Mutating a minibinder against a Belliella barrel domain

Our target is the stress responsive A/B barrel domain from Belliella.

Here is its sequence: MKSRRNFIRKVAFASATATLSGTLVAQSIESQQLYHQVFFWLKPEVNVEEFVIASKMLARCKSVLDFKVGTPADTTKRPVIDDSYSVACLVIFDSVEAHDSYQKDPIHLHFIEDHSAKWTDVKIYDFFV

And here is the starting minibinder: QQQAASDEPPTELDKAYSRILVRYYLKEGKSFDEIFAEAREYFPDYSEEELAEALAILVAEEKARLARLAKQ

A model of the two together, with the target as the first chain:
Amino acid sequence: MKSRRNFIRKVAFASATATLSGTLVAQSIESQQLYHQVFFWLKPEVNVEEFVIASKMLARCKSVLDFKVGTPADTTKRPVIDDSYSVACLVIFDSVEAHDSYQKDPIHLHFIEDHSAKWTDVKIYDFFV
Amino acid sequence: QQQAASDEPPTELDKAYSRILVRYYLKEGKSFDEIFAEAREYFPDYSEEELAEALAILVAEEKARLARLAKQ
Repeated sequence: MKSRRNFIRKVAFASATATLSGTLVAQSIESQQLYHQVFFWLKPEVNVEEFVIASKMLARCKSVLDFKVGTPADTTKRPVIDDSYSVACLVIFDSVEAHDSYQKDPIHLHFIEDHSAKWTDVKIYDFFV
Repeated sequence: QQQAASDEPPTELDKAYSRILVRYYLKEGKSFDEIFAEAREYFPDYSEEELAEALAILVAEEKARLARLAKQ
């Protein structure tokens, strides 16, 4: 009974959803990846393409499963689209612990040291997939 | 698809990343063996011999750089 209660709480943390079929849902949720979505607003004098190239070093942090970087897409404008950012990075991890390791990775710290003066704002959305 | 460990020296780009690791880990007081263990996680495809040889050079270079800065 005690181990069943702990399992249910772990499932509820990993899945804010249905507890009725928790075993199957828990297995899916326990394999979730963490998507670390970052948006940068760059100073006007910064070359966006050079910043994109420089950001690719972040993919070399040891805990990173995948890395994507790009700029606002030219999709048809809609009021709900925020295309005011300069650069978007997506960094994929297999856990919160891997993300925390990334935050202290010397390669990540070096990127921040060398490039943080280039942006005026950063927004981050961390979500499970 | 498992690749055999590379006997080739690290690329200039991989040496640049290794230099970043060496600088930060030396500042933390890590030994050569500790730095090597960390670097293997970043560069698993290099043979231990090639990676260790490159790291020994980079550690010596960083120590020389620190010595020059201390004379200022």

All the structures and binding changes we discuss are computed predictions, not measurements.

We begin with Ser47Thr/Glu50Ala, and predicted binding is sharply weakened relative to the incumbent, our best design so far, which for now is the starting one. Neither binder residue, Ser47 in a loop or Glu50 in helix 3, has a steady contact with the target, yet the variant cannot be placed with confidence. The contacts do not explain this.

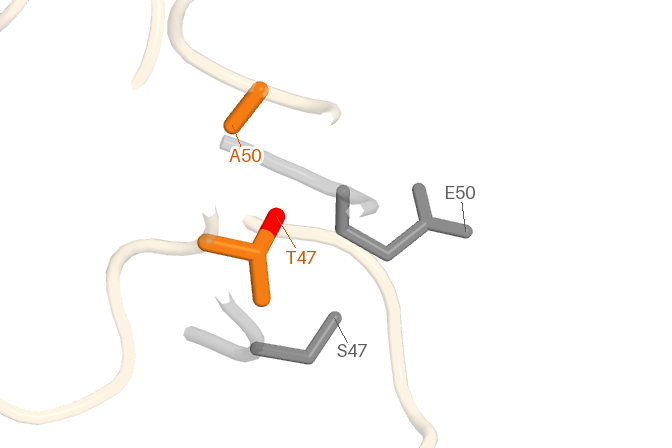
Ser47Thr/Glu50Ala, with old side chains gray and new ones orange; target residues, blue in close-ups, are too distant to appear here. These views use one predicted model apiece and draw its polar contacts as dashes; a bond that most other predictions lack is treated as absent in the text.

The Asp14Tyr/Tyr17Met/Tyr42Trp variant is built from the same incumbent, and it is predicted to be much the weaker binder. In the incumbent's helix 1, Asp14 forms a salt bridge with target Arg60, while Tyr17 lies against target Met57, Arg60 and Ile107. In helix 2, Tyr42 rests on target Cys61, Lys62, Asp105 and Ile107, hydrogen bonding to Asp105. Removing the charge and both phenol rings plausibly disrupts this whole patch.

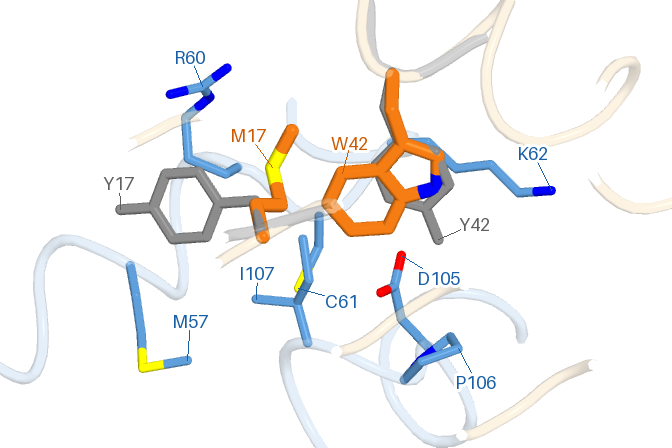
Tyr42Trp and Tyr17Met beside target Met57, Arg60, Asp105 and Ile107.

The Tyr24Phe/Glu41Val/Tyr42Phe variant, set against the incumbent, is a far weaker binder in the model. Binder Tyr24, in helix 1, covers target Pro106, Leu109 and His110 and hydrogen bonds to Glu113, while binder Glu41, in helix 2, pairs with target Lys62. Phenylalanine keeps each ring but drops its hydroxyl, so the hydrogen bonds may matter, though the salt bridge goes too.

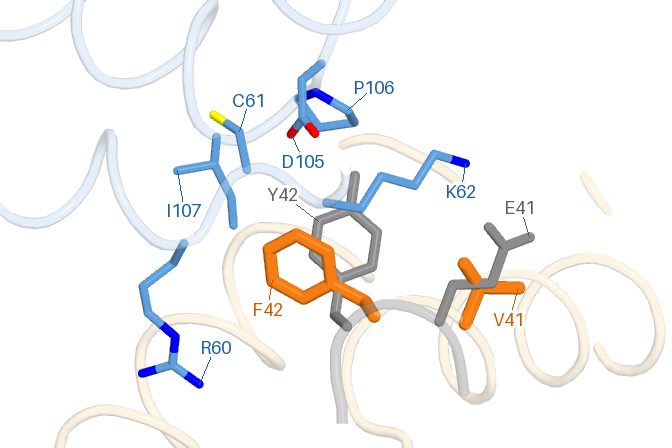
Tyr42Phe and Glu41Val near target Lys62 and Asp105.

For Glu41Gln/Tyr42Ser, the prediction is greatly weakened binding. Glutamine neutralizes the charge facing target Lys62, and serine, although it has a hydroxyl, is probably too short to span the surface that tyrosine covers.

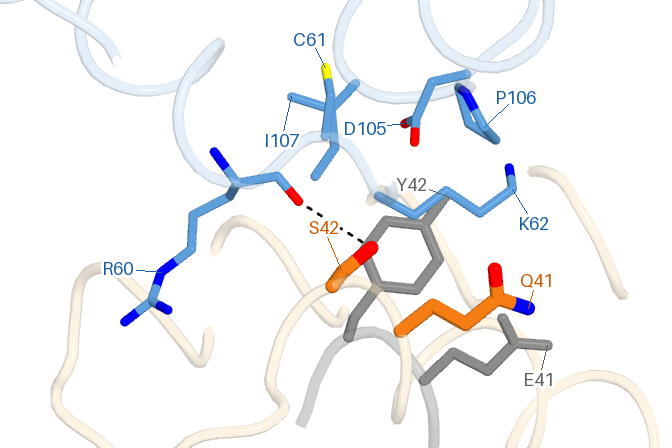
Tyr42Ser and Glu41Gln with target Cys61, Lys62 and Asp105.

Next, Leu21Ile/Tyr42Ile is made from the incumbent and is expected to bind far more weakly. Binder Leu21, in helix 1, sits against target Pro106. Isoleucine keeps that position hydrophobic but branches closer to the backbone, and at position 42 it offers neither ring nor hydroxyl. Either mutation could spoil the fit.

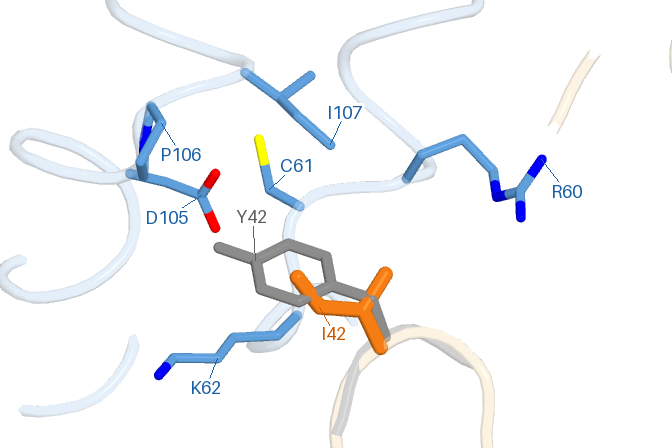
Tyr42Ile among target Lys62, Asp105 and Ile107.

Compared with the incumbent, Asp14Leu/Ile20Thr/Tyr24Trp is a much weaker predicted binder. Binder Ile20, in helix 1, nestles against target Pro106, Ile107 and His110, a largely nonpolar surface that threonine should suit less well. The other mutations remove the acid facing target Arg60 and the hydroxyl facing target Glu113, so we cannot single out a cause.

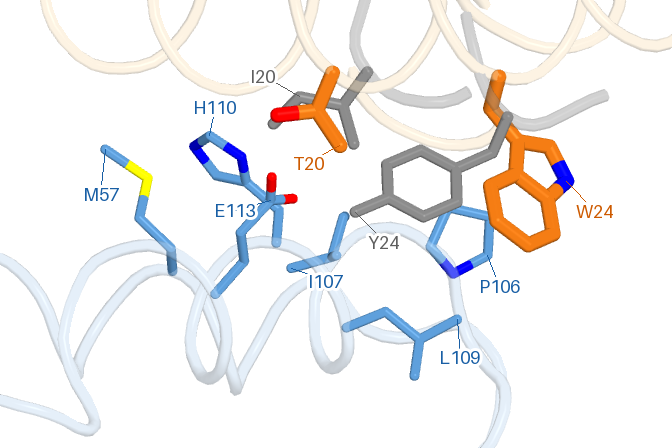
Tyr24Trp and Ile20Thr by target Pro106, His110 and Glu113.

With Asp14Ser/Tyr17Arg/Tyr24Arg, computed binding falls steeply. You might expect binder Arg24 to pair with target Glu113, but no reliable complex emerges. Aromatic packing is given up, and the surface facing target Arg60 turns from negative to positive, which may repel it.

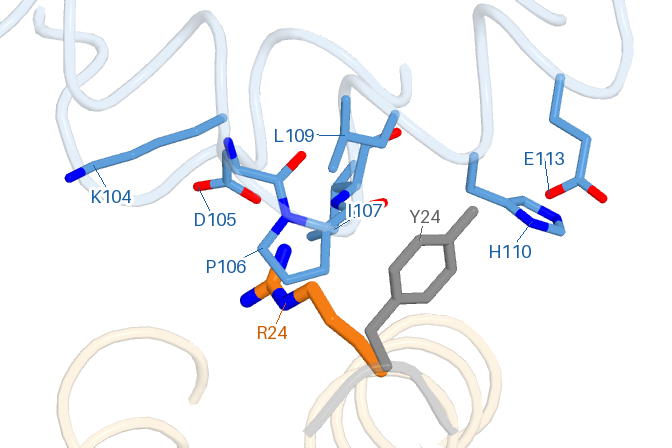
Tyr24Arg alongside target Leu109, His110 and Glu113.

The Tyr17Phe/Ile20Val/Glu41Asp variant also comes from the incumbent, and it is modelled as much the weaker binder. Each mutation is conservative: a hydroxyl is removed, a hydrophobic side chain trimmed, and the acid reaching for target Lys62 shortened. Together they suggest a fit with little slack.

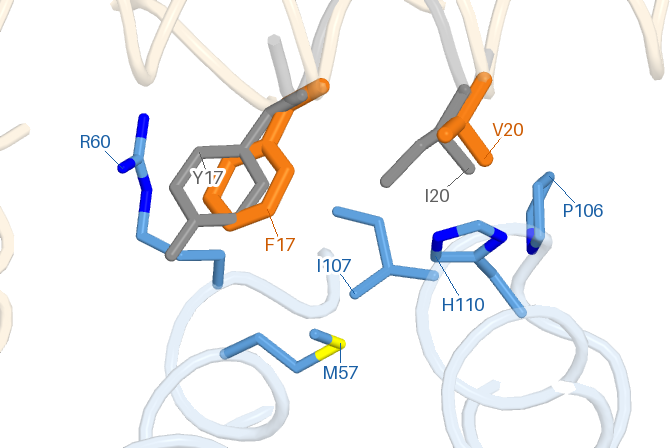
Ile20Val and Tyr17Phe near target Met57, Arg60 and Ile107.

Set against the incumbent, Leu21Glu/Phe43Gly is predicted to bind far less well. Glutamate brings a charge to where leucine meets the nonpolar ring of target Pro106. Binder Phe43, in a loop, only grazes target Arg60, but glycine there might loosen the backbone beside binder Tyr42.

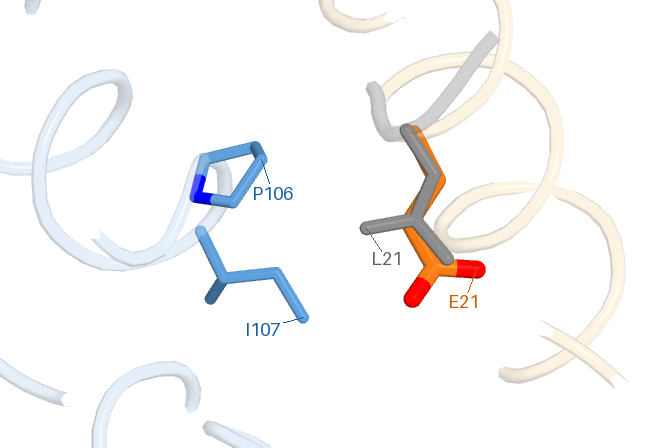
Leu21Glu with target Pro106 and Ile107.

For Tyr17Phe/Tyr25Phe/Tyr42Glu, the model calls binding severely weakened. Binder Tyr25, in helix 1, also leans on target Pro106. Positions 17 and 25 keep their rings, while position 42 trades its ring for a negative charge near target Asp105. Repulsion there is a reasonable guess, though that mutation is not isolated.

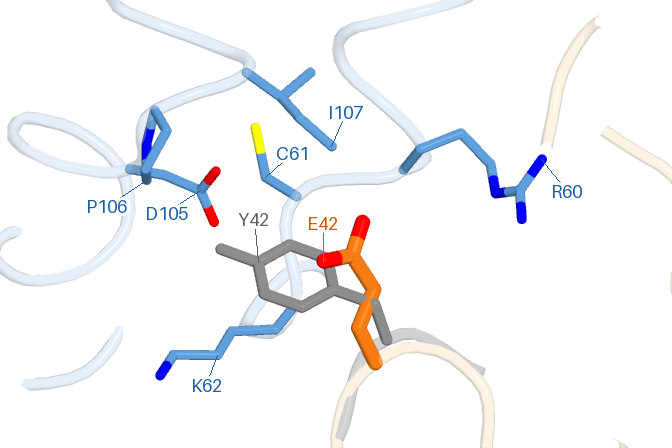
Tyr42Glu beside target Lys62, Asp105 and Ile107.

The Leu13Glu/Ser47Thr variant is built from the incumbent, and it is predicted to be the stronger binder. Binder Leu13, in helix 1, has no steady target contact, whereas Glu13 forms a salt bridge with target Arg60, joining binder Asp14. Thr47 stays out of contact, so the new charge pair is the likelier explanation. Both mutations carry forward into the new incumbent. Since Ser47Thr is tolerated here, suspicion for our opening result shifts toward Glu50Ala.

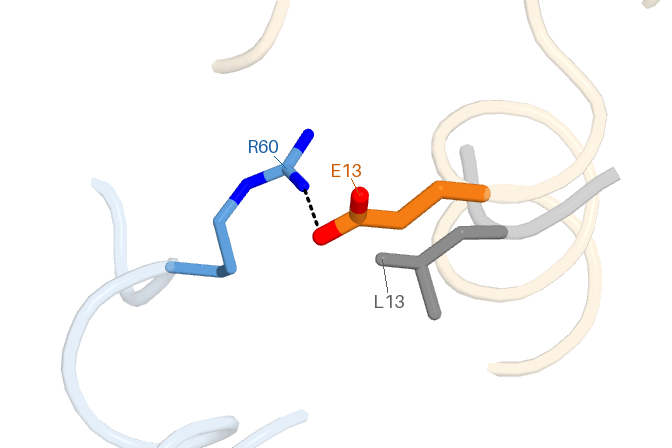
Leu13Glu and target Arg60.

Arg40Ala/Glu48Asp, set against this new incumbent, is predicted to be a roughly equivalent binder. These positions, in helices 2 and 3, make no lasting target contact before or after, and neither mutation is kept.

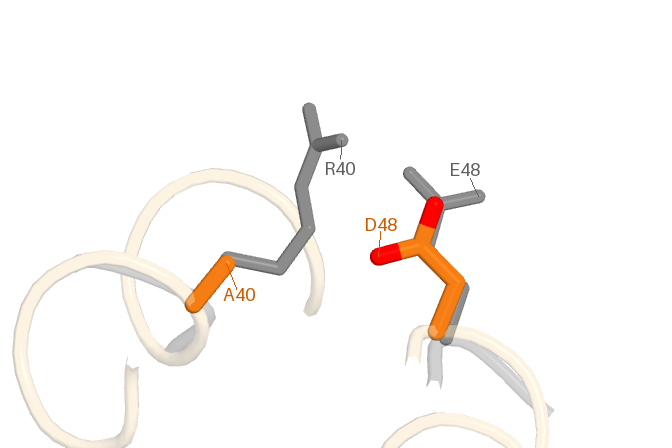
Glu48Asp and Arg40Ala, with no target residue close enough to draw.

For Glu8Gly/Ser18Met/Arg40Ala, predicted binding is improved. The positions lie in a loop, helix 1 and helix 2 respectively, and none steadily touches the target in either form, so the contacts leave the gain unexplained. An effect on the binder's own fold is conceivable. All three mutations join the incumbent.

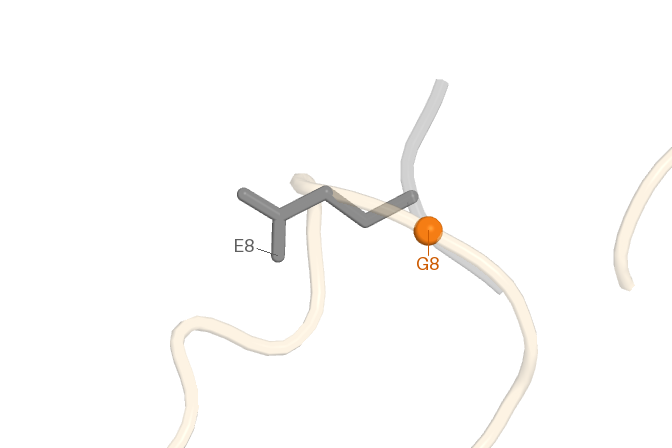
Glu8Gly, with no target residue in range.

From that incumbent comes Leu21Trp/Tyr24Trp/Glu38Arg, expected to be much the weaker binder. Binder Leu21 by now touches target Ile107 as well as Pro106, and the bulky tryptophans may crowd this region. Binder Glu38, in helix 2, has a salt bridge to target Lys62, so arginine would bring like charges together.

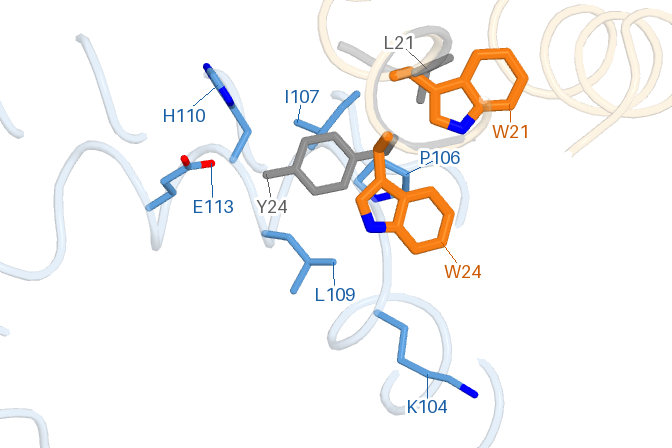
Tyr24Trp and Leu21Trp near target Pro106, Ile107 and His110.

Against the incumbent, Ala37Asp/Glu48Asp is modelled as about equal in binding. Position 37, in helix 2, stays off the target. Binder Asp48 now brushes target Lys2, and binder Tyr24 loses its packing against target His110, with little apparent net effect. The incumbent stays.

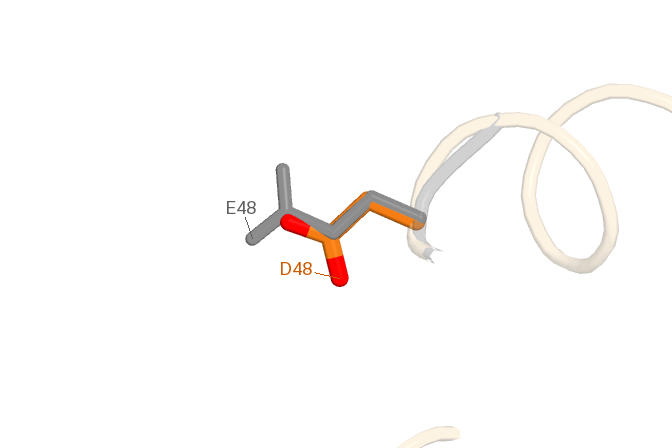
Glu48Asp, with no target residue near enough to show.

With Glu48Asp/Lys71Ala, computed binding is essentially unchanged. Both positions are in helix 3, and neither the old nor the new side chains hold a contact with the target. These mutations are also left behind.

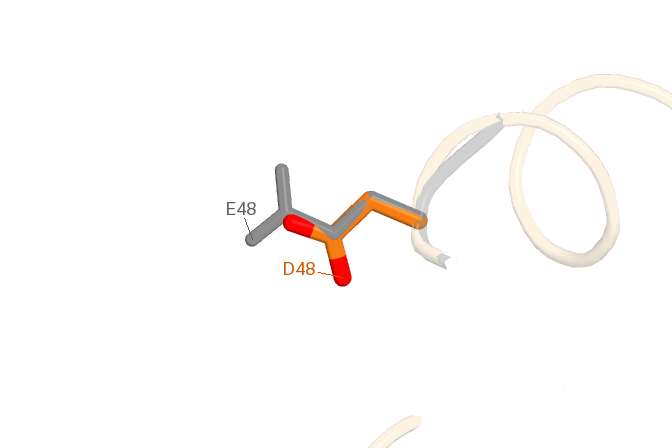
Glu48Asp, with the target outside the view.

The Glu13Phe/Tyr17Ile/Tyr42Ile variant is made from the incumbent, and it is predicted to bind far more weakly. Here the binder shifts on the target. Phe13 exchanges the salt bridge for packing against target Ile53, Lys56 and Met57, while Ile17 keeps the tyrosine's partners. Ile42 abandons the site around target Asp105 for target Arg60, making packing contact and a backbone hydrogen bond, and binder Phe43 settles against that arginine too. Meanwhile binder Ile20 loses target Pro106 and Ile107, and binder Leu21 loses Pro106. The new contacts apparently cannot make up for the old.

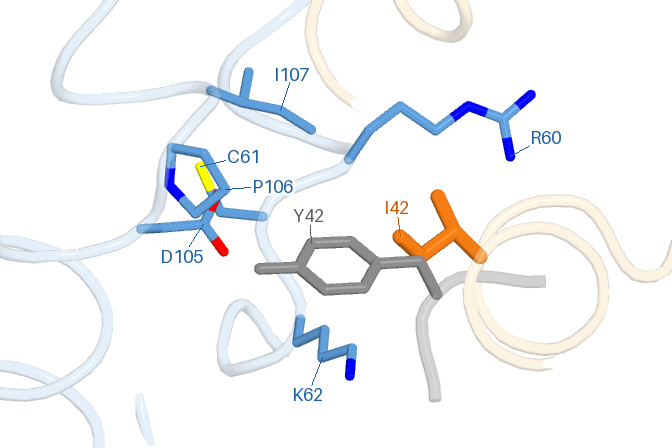
Tyr42Ile with target Arg60, Lys62 and Asp105.

Set against the incumbent, Tyr17Leu/Tyr24Glu/Tyr42Leu is a far weaker predicted binder, with no dependable placement on the target. Leucine lacks tyrosine's flat face and hydroxyl, and binder Glu24 would probably repel target Glu113 where tyrosine donates a hydrogen bond.

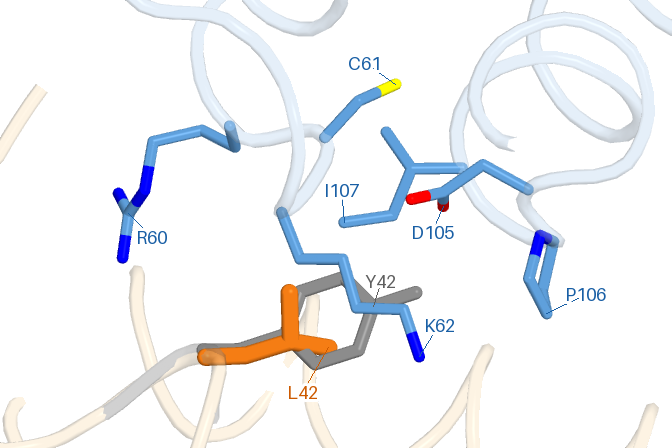
Tyr42Leu near target Cys61, Asp105 and Ile107.

For Glu13Ala/Leu21Gly/Tyr42Leu, the prediction is heavily weakened binding. Alanine cannot form the salt bridge to target Arg60, nor leucine the hydrogen bond to target Asp105. Glycine removes the side chain resting on target Pro106 and Ile107, and may also destabilize helix 1.

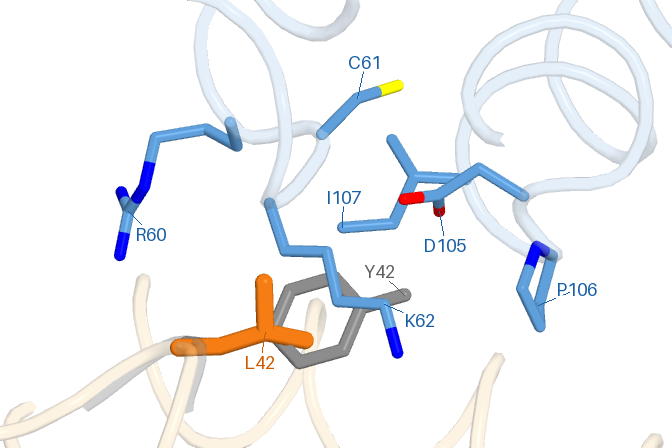
Tyr42Leu beside target Arg60, Lys62 and Asp105.

The best design overall therefore carries Glu8Gly/Leu13Glu/Ser18Met/Arg40Ala/Ser47Thr. Its interface is modelled with confidence, and it is predicted to bind far better than the start.

Here is its sequence: QQQAASDGPPTEEDKAYMRILVRYYLKEGKSFDEIFAEAAEYFPDYTEEELAEALAILVAEEKARLARLAKQ

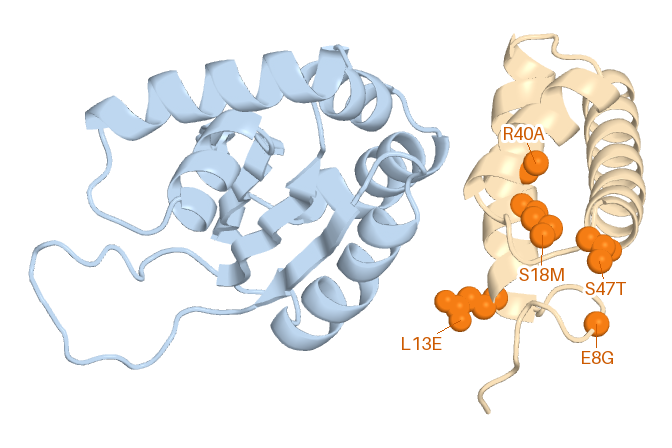
The whole final complex, with the target pale blue, the binder pale orange and the side chains that differ from the start as orange spheres.

So what does this target want? The predictions favor acidic side chains facing its basic ones: binder Glu13 and Asp14 at target Arg60, and binder Glu38 at target Lys62, against which binder Glu41 also packs. They favor a close hydrophobic fit around target Pro106 and Ile107, supplied by binder Ile20, Leu21 and Tyr25. And they favor tyrosines at binder positions 17, 24 and 42, the first lying across target Met57, Arg60 and Ile107, and the others combining ring packing with hydrogen bonds to target Glu113 and Asp105 respectively.

They argue against replacing those tyrosines, even with other aromatics, against setting like charges face to face, and against shrinking, enlarging or charging the hydrophobic residues. Every variant changes several residues at once, so these preferences are firmer for the patch as a whole than for any single position.